Client: What is the target, and where is the site?

Consultant: It is a Streptomyces protein containing a 4'-phosphopantetheinyl transferase domain. The site combines an exposed strand edge with neighbouring helices and loops.

Client: Here are the sequences.

Target: MLISDAVRRIPAHLQSAGVDLVDLARFERAVDRCGDSLAFRYFTAHERRIAKEWATEERSAAEVLAHFFGVKESVVKLMGGLPAAGRLADISVAVPDGGWGSEHWTVHLSGPLAPWSRSDHGIVGASARLEDGLALAWAAAPSEGGAP

Starting binder: MELIAVIEKDGKIYELKFDKDGMELYAIDPKTGKIIIHDGFYLVDDLSDEEREKYYKIMVEIVKLLVKK

The predicted pose of the binder on its target:
Amino acid sequence: MLISDAVRRIPAHLQSAGVDLVDLARFERAVDRCGDSLAFRYFTAHERRIAKEWATEERSAAEVLAHFFGVKESVVKLMGGLPAAGRLADISVAVPDGGWGSEHWTVHLSGPLAPWSRSDHGIVGASARLEDGLALAWAAAPSEGGAP
Amino acid sequence: MELIAVIEKDGKIYELKFDKDGMELYAIDPKTGKIIIHDGFYLVDDLSDEEREKYYKIMVEIVKLLVKK
């Protein structure tokens, strides 16, 4: 996907946005080197199951996890940082019925992060593979005034 | 952190600032100091100088496209 096409998918007129680039090959090597400890640390059991179900010959489970990681990092940027008690697993990515091809994914905040999510609108994000072997991920804040 | 560009869109000013060591790029509203876009890169410590230059150009292109939407 061209950079311009990926950016076009990001909503216009955002109050603020977190964006993250992930080198897919580097992330996949990190997962392989660290084994399951990295995957269990950063991802929920649900996310790990989805990554296996969404894997294809052209997109490994580790690549799906890289896209989820990019969305989580984009949420951290949107929040202005991760609270000391918070973990990346407290930011969970839910893929809707449209699956991998969905325009955006739902993000759920749990544990120490739950107070940040104040509205029924929830946080949305997505990630796309660029031609350069990068994932471009993003997350957008709810439209209503967020609390500190 | 280095100011690398100033962009005007629809009467609004955005300052683009780059943290070279962390590979972080910010689009900031100078009137409020609010970060409008925060673009970053994972695993920056392993990047070569050539990769850093390539990815920097990609990061700048993304932020410019977002501001101009």
């Amino acid at each position: 996907m061209l950079i311009s096409d990926a950016v076009r998918r990001i909503p216009a007129h955002l109050q603020s946005a977190g964006v993250d680039l992930v080198d897919l090959a580097r992330f996949e090597r990190a997962v392989d080197r660290c084994g399951d400890s990295l995957a269990f640390r950063y991802f929920t059991a649900h996310e790990r199951r989805i990554a296996k179900e969404w894997a294809t010959e052209e997109r490994s489970a580790a690549e799906v996890l890289a896209h989820f990681f990019g969305v989580k990092e984009s949420v951290v940027k949107l929040m202005g940082g991760l609270p000391a008690a918070g973990r990346l697993a407290d930011i969970s990515v839910a893929v809707p019925d449209g699956g991998w091809g969905s325009e955006h994914w739902t993000v759920h905040l749990s544990g120490p992060l739950a107070p940040w999510s104040r509205s029924d609108h929830g946080i949305v994000g997505a990630s796309a593979r660029l031609e350069d072997g990068l994932a471009l991920a993003w997350a957008a804040a709810p439209s209503e005034g967020g609390a500190p | 952190m280095e100011l690398i560009a100033v962009i005007e869109k629809d009467g609004k000013i955005y300052e683009l600032k780059f943290d070279k060591d962390g590979m972080e790029l910010y689009a900031i509203d100078p009137k409020t100091g609010k970060i409008i876009i925060h673009d970053g890169f994972y695993l920056v410590d392993d990047l070569s100088d050539e990769e850093r230059e390539k990815y920097y150009k990609i990061m700048v292109e993304i932020v410019k496209l977002l501001v101009k939407k």

Consultant: All structures and binding effects here come from computation, not measurement. The binder's fourth strand pairs with target Ala17, Val19 and Leu21, while its helix lies against target Ile3, Val7 and Leu134. Each design carries replacements in the binder and is compared with the best so far, the reference.

Client: Would phenylalanine 41 to valine with leucine 43 to glycine make a stronger or a weaker candidate?

Consultant: Much stronger, the prediction says, so this becomes the reference. Val41 keeps target Leu21 but leaves Asp23 and Leu134, and Gly43 only grazes target Arg26. Binder Tyr42 gains packing on target Val22 and Arg26, so removing bulk on either side may let it settle.

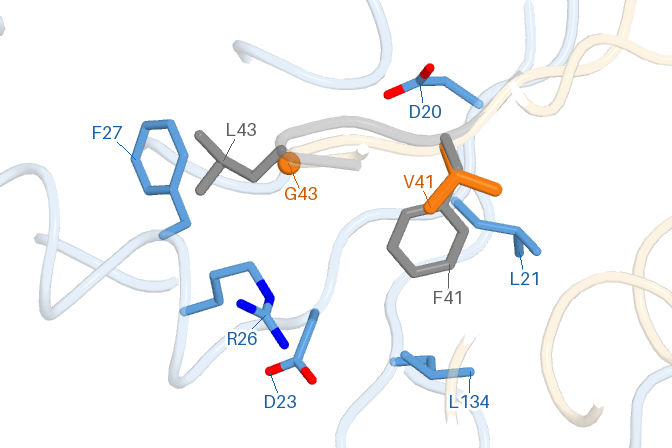
Phenylalanine 41 to valine and leucine 43 to glycine near target Leu21 and Arg26, with old side chains gray, new ones orange and target residues blue. Throughout, dashed lines are the polar contacts of just the one model drawn; the text follows the consensus of the predictions, so the two can differ.

Client: Do histidine 38 to phenylalanine and lysine 54 to arginine compromise recognition?

Consultant: Yes, predicted recognition suffers badly. The binder shifts, and Phe38 rests on target Asp20, giving up histidine's contact with target Lys77 and backbone hydrogen bonds to Ala17 and Val19. Arg54 hardly reaches target Asp132. The disrupted strand pairing probably matters most.

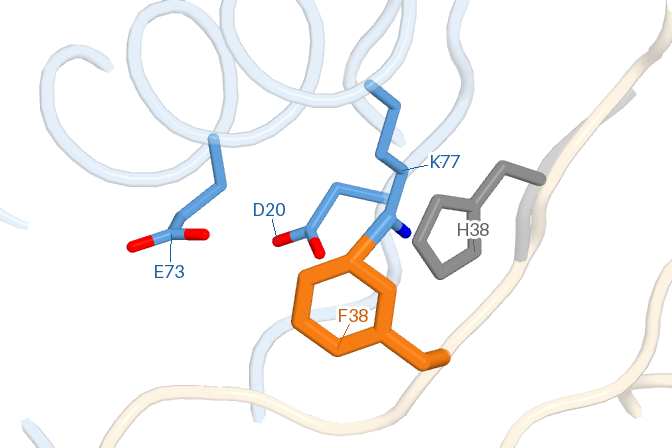
Histidine 38 to phenylalanine near target Asp20 and Lys77, with the old binder laid onto the new pose.

Client: Might isoleucine 37 to phenylalanine with leucine 65 to valine make a weaker binder?

Consultant: Yes, far weaker as modelled. Phe37 gains packing on target Val19, but binder His38 and Gly40 lose backbone bonds, perhaps displaced by the ring. The shorter Val65 keeps target Val7 and loses Ser4.

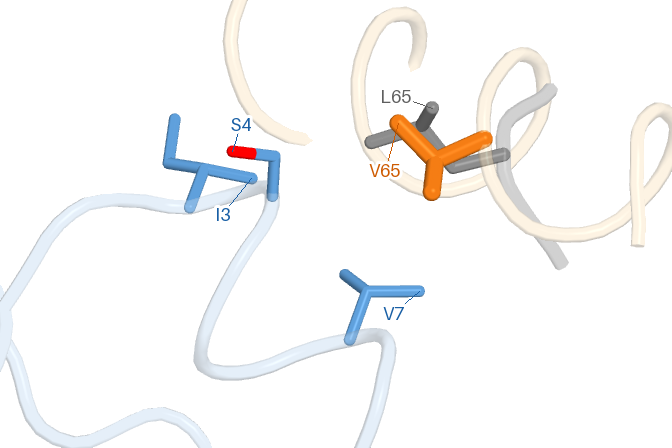
Leucine 65 to valine near target Ser4 and Val7.

Client: Are valine 41 to threonine and lysine 69 to isoleucine a step toward stronger or weaker binding?

Consultant: Much weaker, by prediction. Thr41 trades packing on target Leu21 for a backbone hydrogen bond. Lys69 donated hydrogen bonds to the target backbone at Val7, Arg8 and Ile10, where a helix ends; isoleucine's side chain cannot, and only packs on target Ala12.

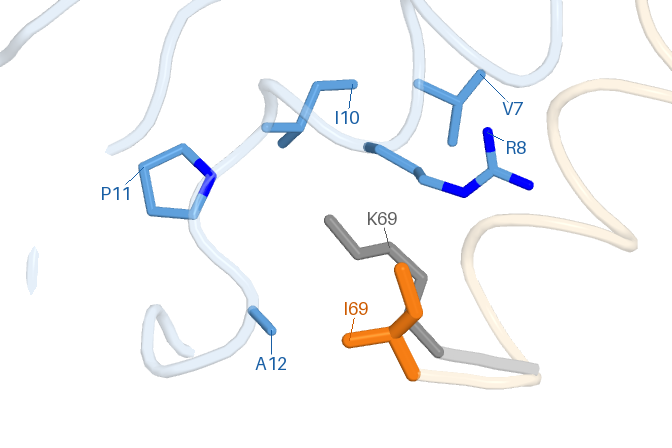
Lysine 69 to isoleucine near target Val7, Arg8, Ile10 and Ala12.

Client: Does recognition suffer from isoleucine 36 to valine with tyrosine 42 to phenylalanine?

Consultant: Yes, it is predicted to. Val36 keeps the backbone bond to target Ala17, and Phe42 keeps tyrosine's contacts, so the contacts leave this loss unexplained.

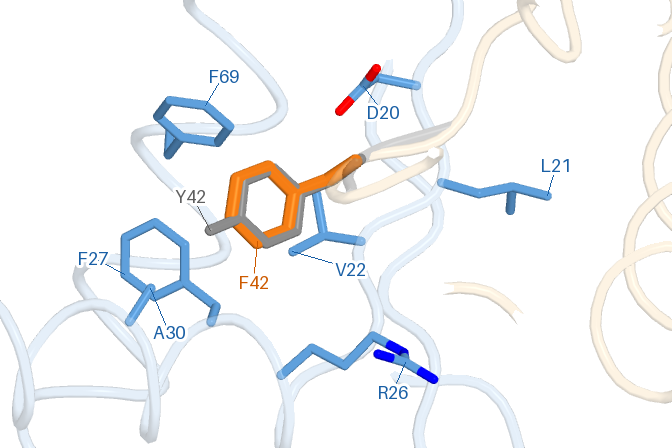
Tyrosine 42 to phenylalanine near target Val22, Arg26, Phe27 and Phe69.

Client: Could you tell me whether glycine 40 to serine with tyrosine 42 to phenylalanine weakens binding?

Consultant: Yes, weaker binding is expected. Ser40 adds hydrogen bonds to target Asp20 and Lys77, while Phe42 loses target Arg26. Both designs lacking tyrosine's hydroxyl fall behind, which casts suspicion on Phe42 without isolating it.

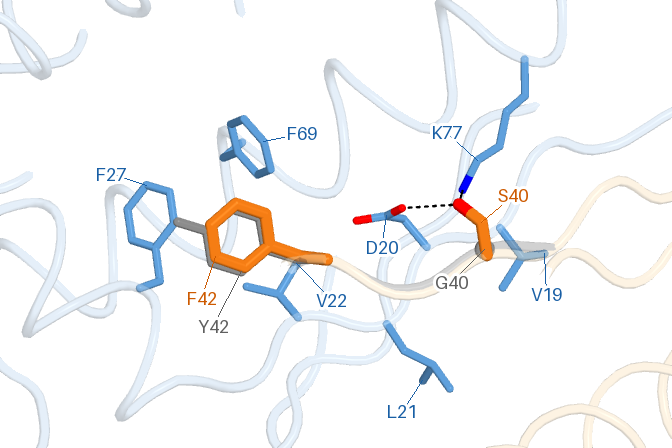
Tyrosine 42 to phenylalanine and glycine 40 to serine near target Asp20, Phe27 and Lys77.

Client: Would glutamate 24 to tyrosine with leucine 66 to histidine be stronger or weaker?

Consultant: Far weaker, it seems from the model. Tyr24 gains packing on target Lys77, but His66 loses target Val7, and binder Lys69 loses its bond to target Arg8. A polar ring may suit this hydrophobic patch poorly.

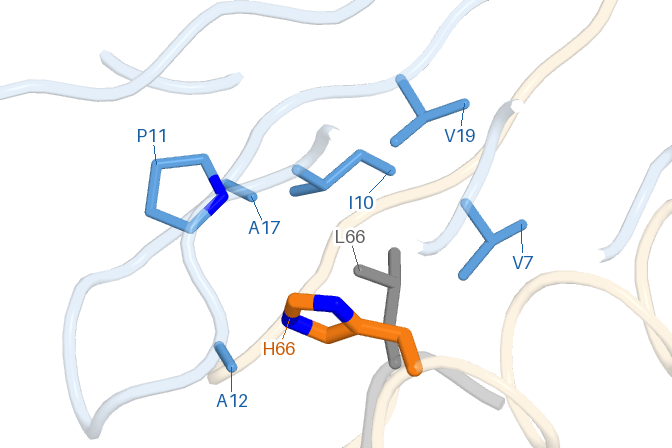
Leucine 66 to histidine near target Val7 and Ile10.

Client: Do isoleucine 36 to leucine and aspartate 39 to isoleucine compromise recognition?

Consultant: No, predicted recognition improves, making this the reference. The partners are unchanged: residue 36 bonds to target Ala17's backbone, and residue 39 packs on target Val19. Isoleucine favors strands and plausibly suits that valine better than a charged aspartate does.

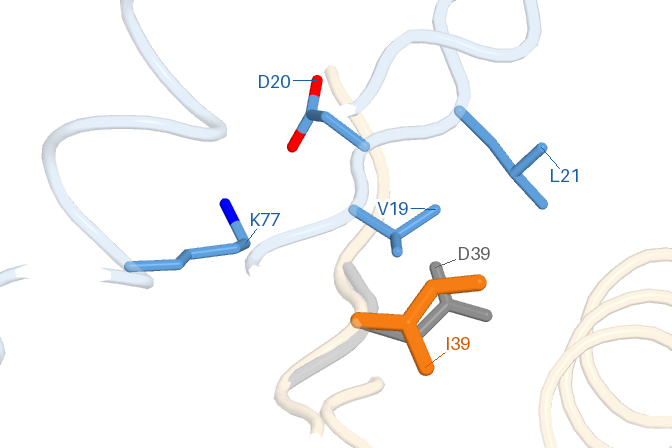
Aspartate 39 to isoleucine near target Val19 and Asp20.

Client: I wonder whether glutamate 24 to tyrosine with leucine 36 to isoleucine weakens the binder.

Consultant: Yes, it is computed to be weaker. Tyr24 again adds packing on target Lys77, and Ile36 keeps the bond to target Ala17. The contacts don't explain the decline, and either replacement could be responsible.

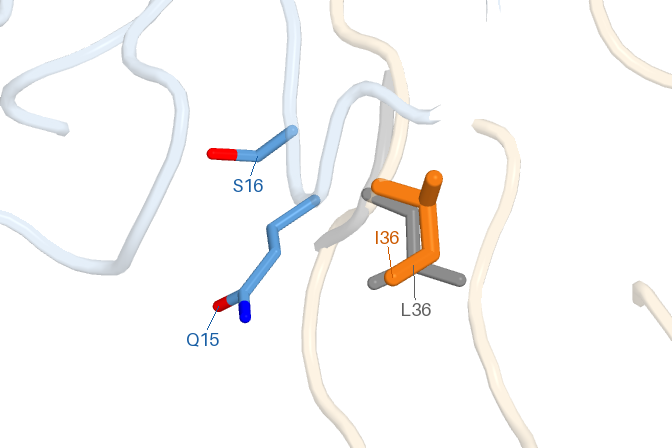
Leucine 36 to isoleucine near target Gln15 and Ser16.

Client: Is a design with glycine 40 to lysine and tyrosine 55 to tryptophan stronger or weaker?

Consultant: Weaker, in the prediction. Trp55 keeps the hydrogen bond to target Asp23 and adds packing. However, backbone pairing with target Ala17 and Val19 comes apart, perhaps because lysine is too long for glycine's place.

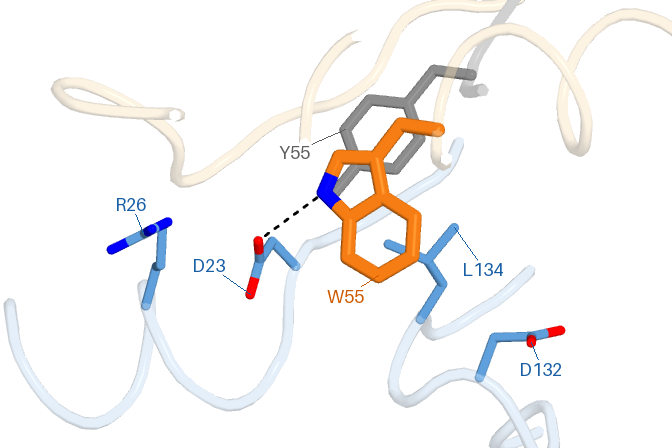
Tyrosine 55 to tryptophan near target Asp23, Asp132 and Leu134.

Client: Do isoleucine 37 to valine and tyrosine 42 to lysine harm recognition?

Consultant: Yes, modelled recognition is compromised. Residue 37 remains peripheral. Lys42 keeps only target Phe69, losing Val22, Arg26, Phe27 and the backbone bond to Leu21. A flexible, charged chain probably cannot fill the ring's space.

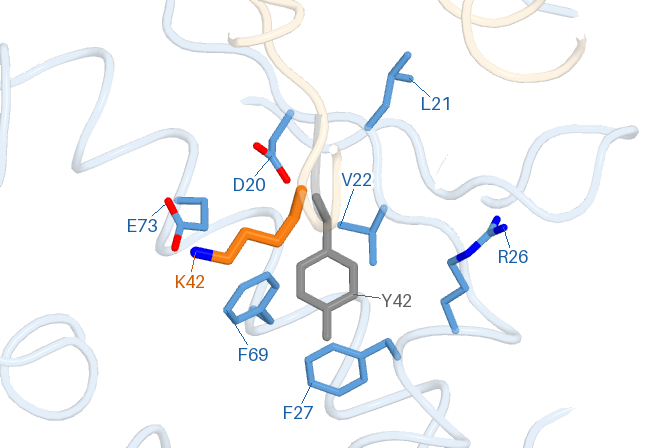
Tyrosine 42 to lysine near target Val22, Phe27 and Phe69.

Client: Might glutamate 51 to phenylalanine with leucine 65 to phenylalanine give a weaker binder?

Consultant: Yes, a weaker one is predicted. Glu51 formed a salt bridge with target Arg26, despite sitting near the like-charged Asp23; Phe51 makes no lasting contact, and binder Asp46 takes over the bridge. Phe65 adds target Ile3, but binder Lys69 loses target Arg8.

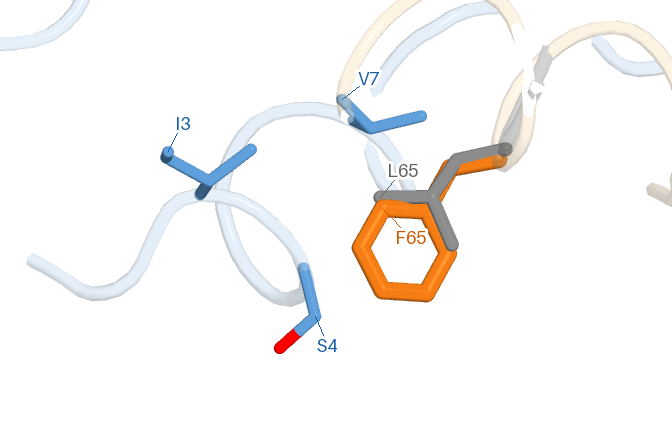
Leucine 65 to phenylalanine near target Ile3, Ser4 and Val7.

Client: Would histidine 38 to asparagine with glutamate 51 to tyrosine be a stronger or a weaker candidate?

Consultant: Much weaker, as computed. Asn38 loses the backbone bond to target Ala17, and Tyr51 gives up the salt bridge. Binder Asp46 again bridges to target Arg26, apparently without making up the loss.

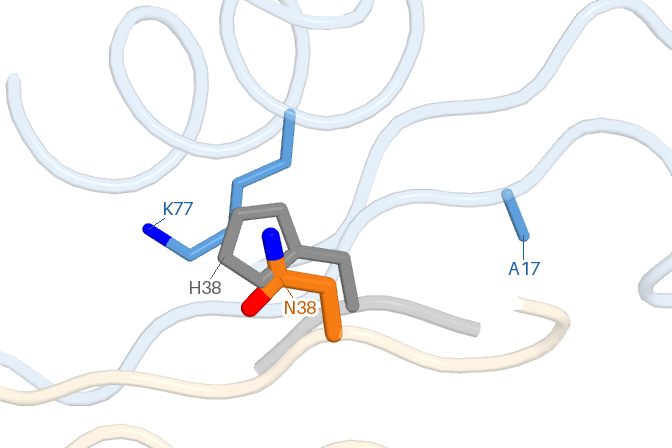
Histidine 38 to asparagine near target Ala17 and Lys77.

Client: Is recognition compromised by lysine 34 to histidine with leucine 66 to isoleucine?

Consultant: No, it is predicted to improve, and this becomes the reference. Lys34 had no stable partner, whereas His34 packs on target Gln15 and hydrogen-bonds to its backbone. Ile66 keeps target Ile10 but loses Val7, so the histidine is the likelier contributor.

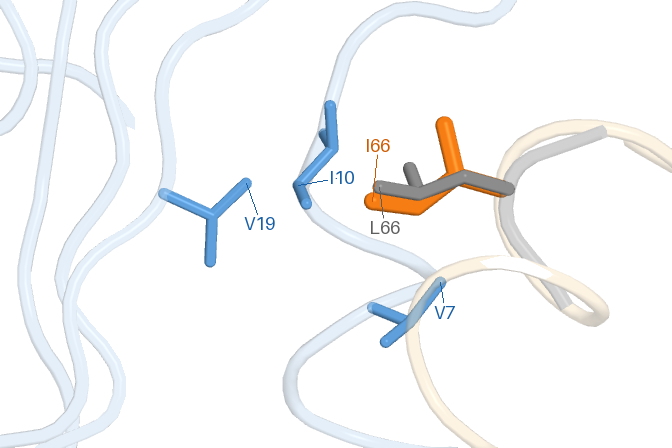
Leucine 66 to isoleucine near target Val7 and Ile10.

Client: Could you say whether aspartate 46 to glutamine with isoleucine 62 to threonine weakens binding?

Consultant: Not weaker, just about equivalent in the model, so the reference stays. Gln46 gains a hydrogen bond to target Arg26, while Thr62 keeps target Leu136 but loses Leu21. These effects may cancel.

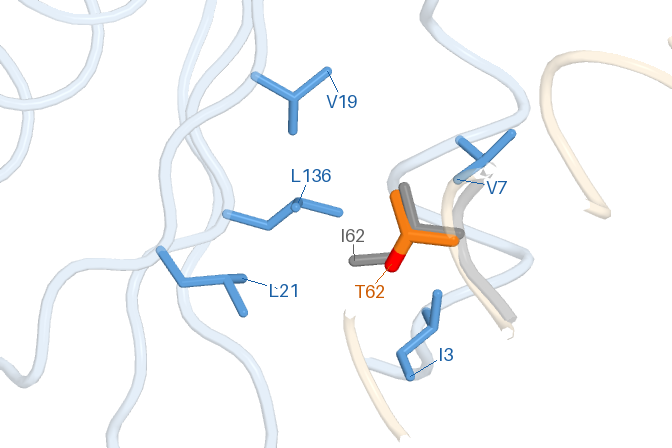
Isoleucine 62 to threonine near target Leu21 and Leu136.

Client: Would isoleucine 39 to arginine with glutamate 61 to aspartate bind more strongly or more weakly?

Consultant: Far more weakly, by prediction. Arg39 only brushes target Val19, backbone bonds along the strand break, and the shorter Asp61 loses target Ile3. As with aspartate, a charge at position 39 seems less suitable than isoleucine.

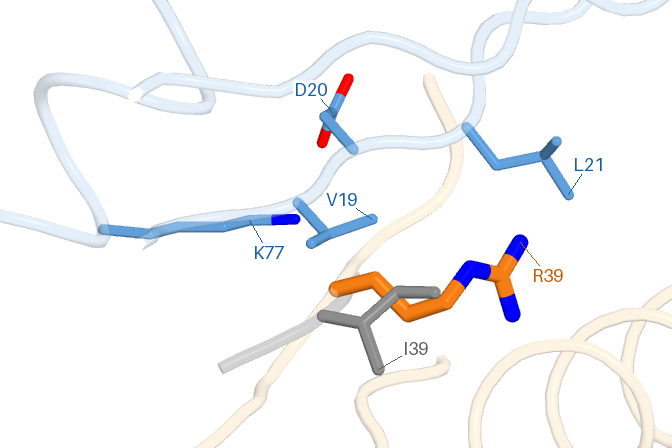
Isoleucine 39 to arginine near target Val19 and Asp20.

Client: Do isoleucine 37 to valine and tyrosine 42 to tryptophan compromise recognition?

Consultant: No, predicted recognition is essentially unaffected. Val37 stays peripheral, and Trp42 reproduces tyrosine's contacts. That points to Lys42, rather than Val37, as the earlier problem.

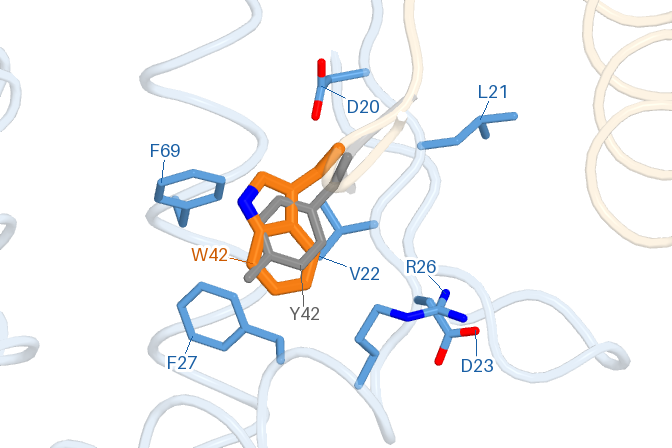
Tyrosine 42 to tryptophan near target Val22, Arg26, Phe27 and Phe69.

Client: I wonder if isoleucine 37 to valine with lysine 54 to arginine makes a weaker binder.

Consultant: No, the expected strength is about equal. Val37 changes little, and Arg54 turns packing on target Asp132 into a salt bridge and a backbone bond, without evident benefit. Its tolerance here suggests Phe38 drove the earlier shift.

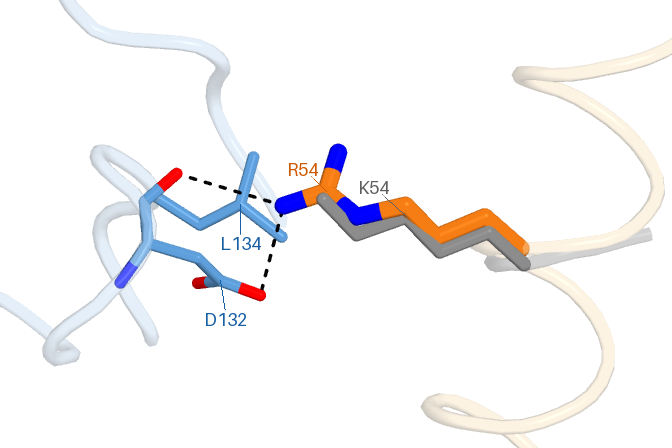
Lysine 54 to arginine near target Asp132 and Leu134.

Client: Would tyrosine 42 to tryptophan with isoleucine 62 to valine be stronger or weaker?

Consultant: Neither; it is modelled as roughly equivalent. Trp42 additionally reaches target Ala30, while Val62 swaps target Leu21 for Val7. Both keep their hydrophobic character, which may explain the tolerance.

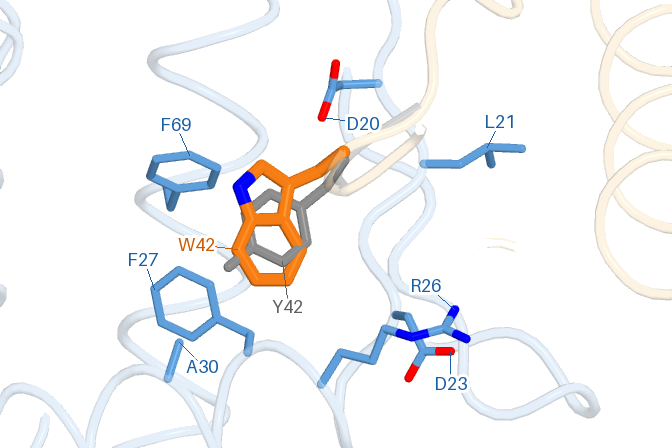
Tyrosine 42 to tryptophan near target Phe27, Ala30 and Phe69.

Client: Which design comes out best?

Consultant: The reference carrying His34, Leu36, Ile39, Val41, Gly43 and Ile66. It is predicted to bind far better than the start, with a confidently modelled interface.

Final binder: MELIAVIEKDGKIYELKFDKDGMELYAIDPKTGHILIHIGVYGVDDLSDEEREKYYKIMVEIVKLIVKK

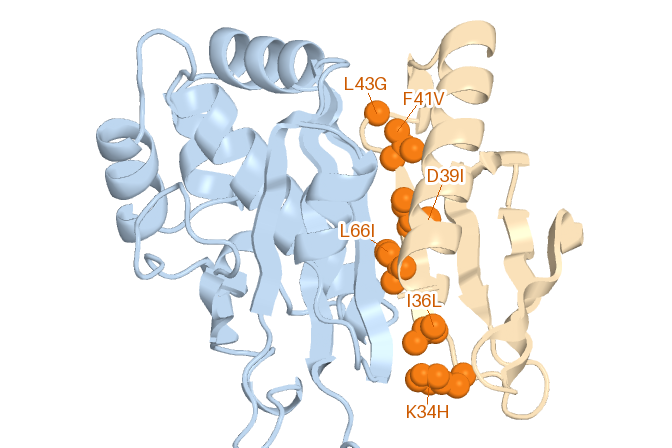
The final complex, with the target pale blue, the binder pale orange and side chains differing from the start as orange spheres.

Client: What does this target want from a binder?

Consultant: The predictions favor intact backbone pairing with target Ala17, Val19 and Leu21, supported by binder Leu36, His38, a hydrophobic Ile39 and a small Gly40. Binder position 42 suits tyrosine or tryptophan against target Phe27 and Phe69, flanked by compact Val41 and Gly43. Binder His34 extends the interface to target Gln15.

Along the binder helix, they favor Glu51 facing target Arg26, Tyr55 bonding to target Asp23, and aliphatic side chains at 58, 65 and 66, with more latitude at 62. Beyond it, binder Lys69 supplies hydrogen bonds to the target backbone.

They disfavor bulk at binder positions 37 and 40, charge at 39 or 42, and replacing His38, Glu51 or Lys69, although the paired replacements leave individual blame uncertain. Extra side-chain contacts do not appear to compensate for broken strand pairing.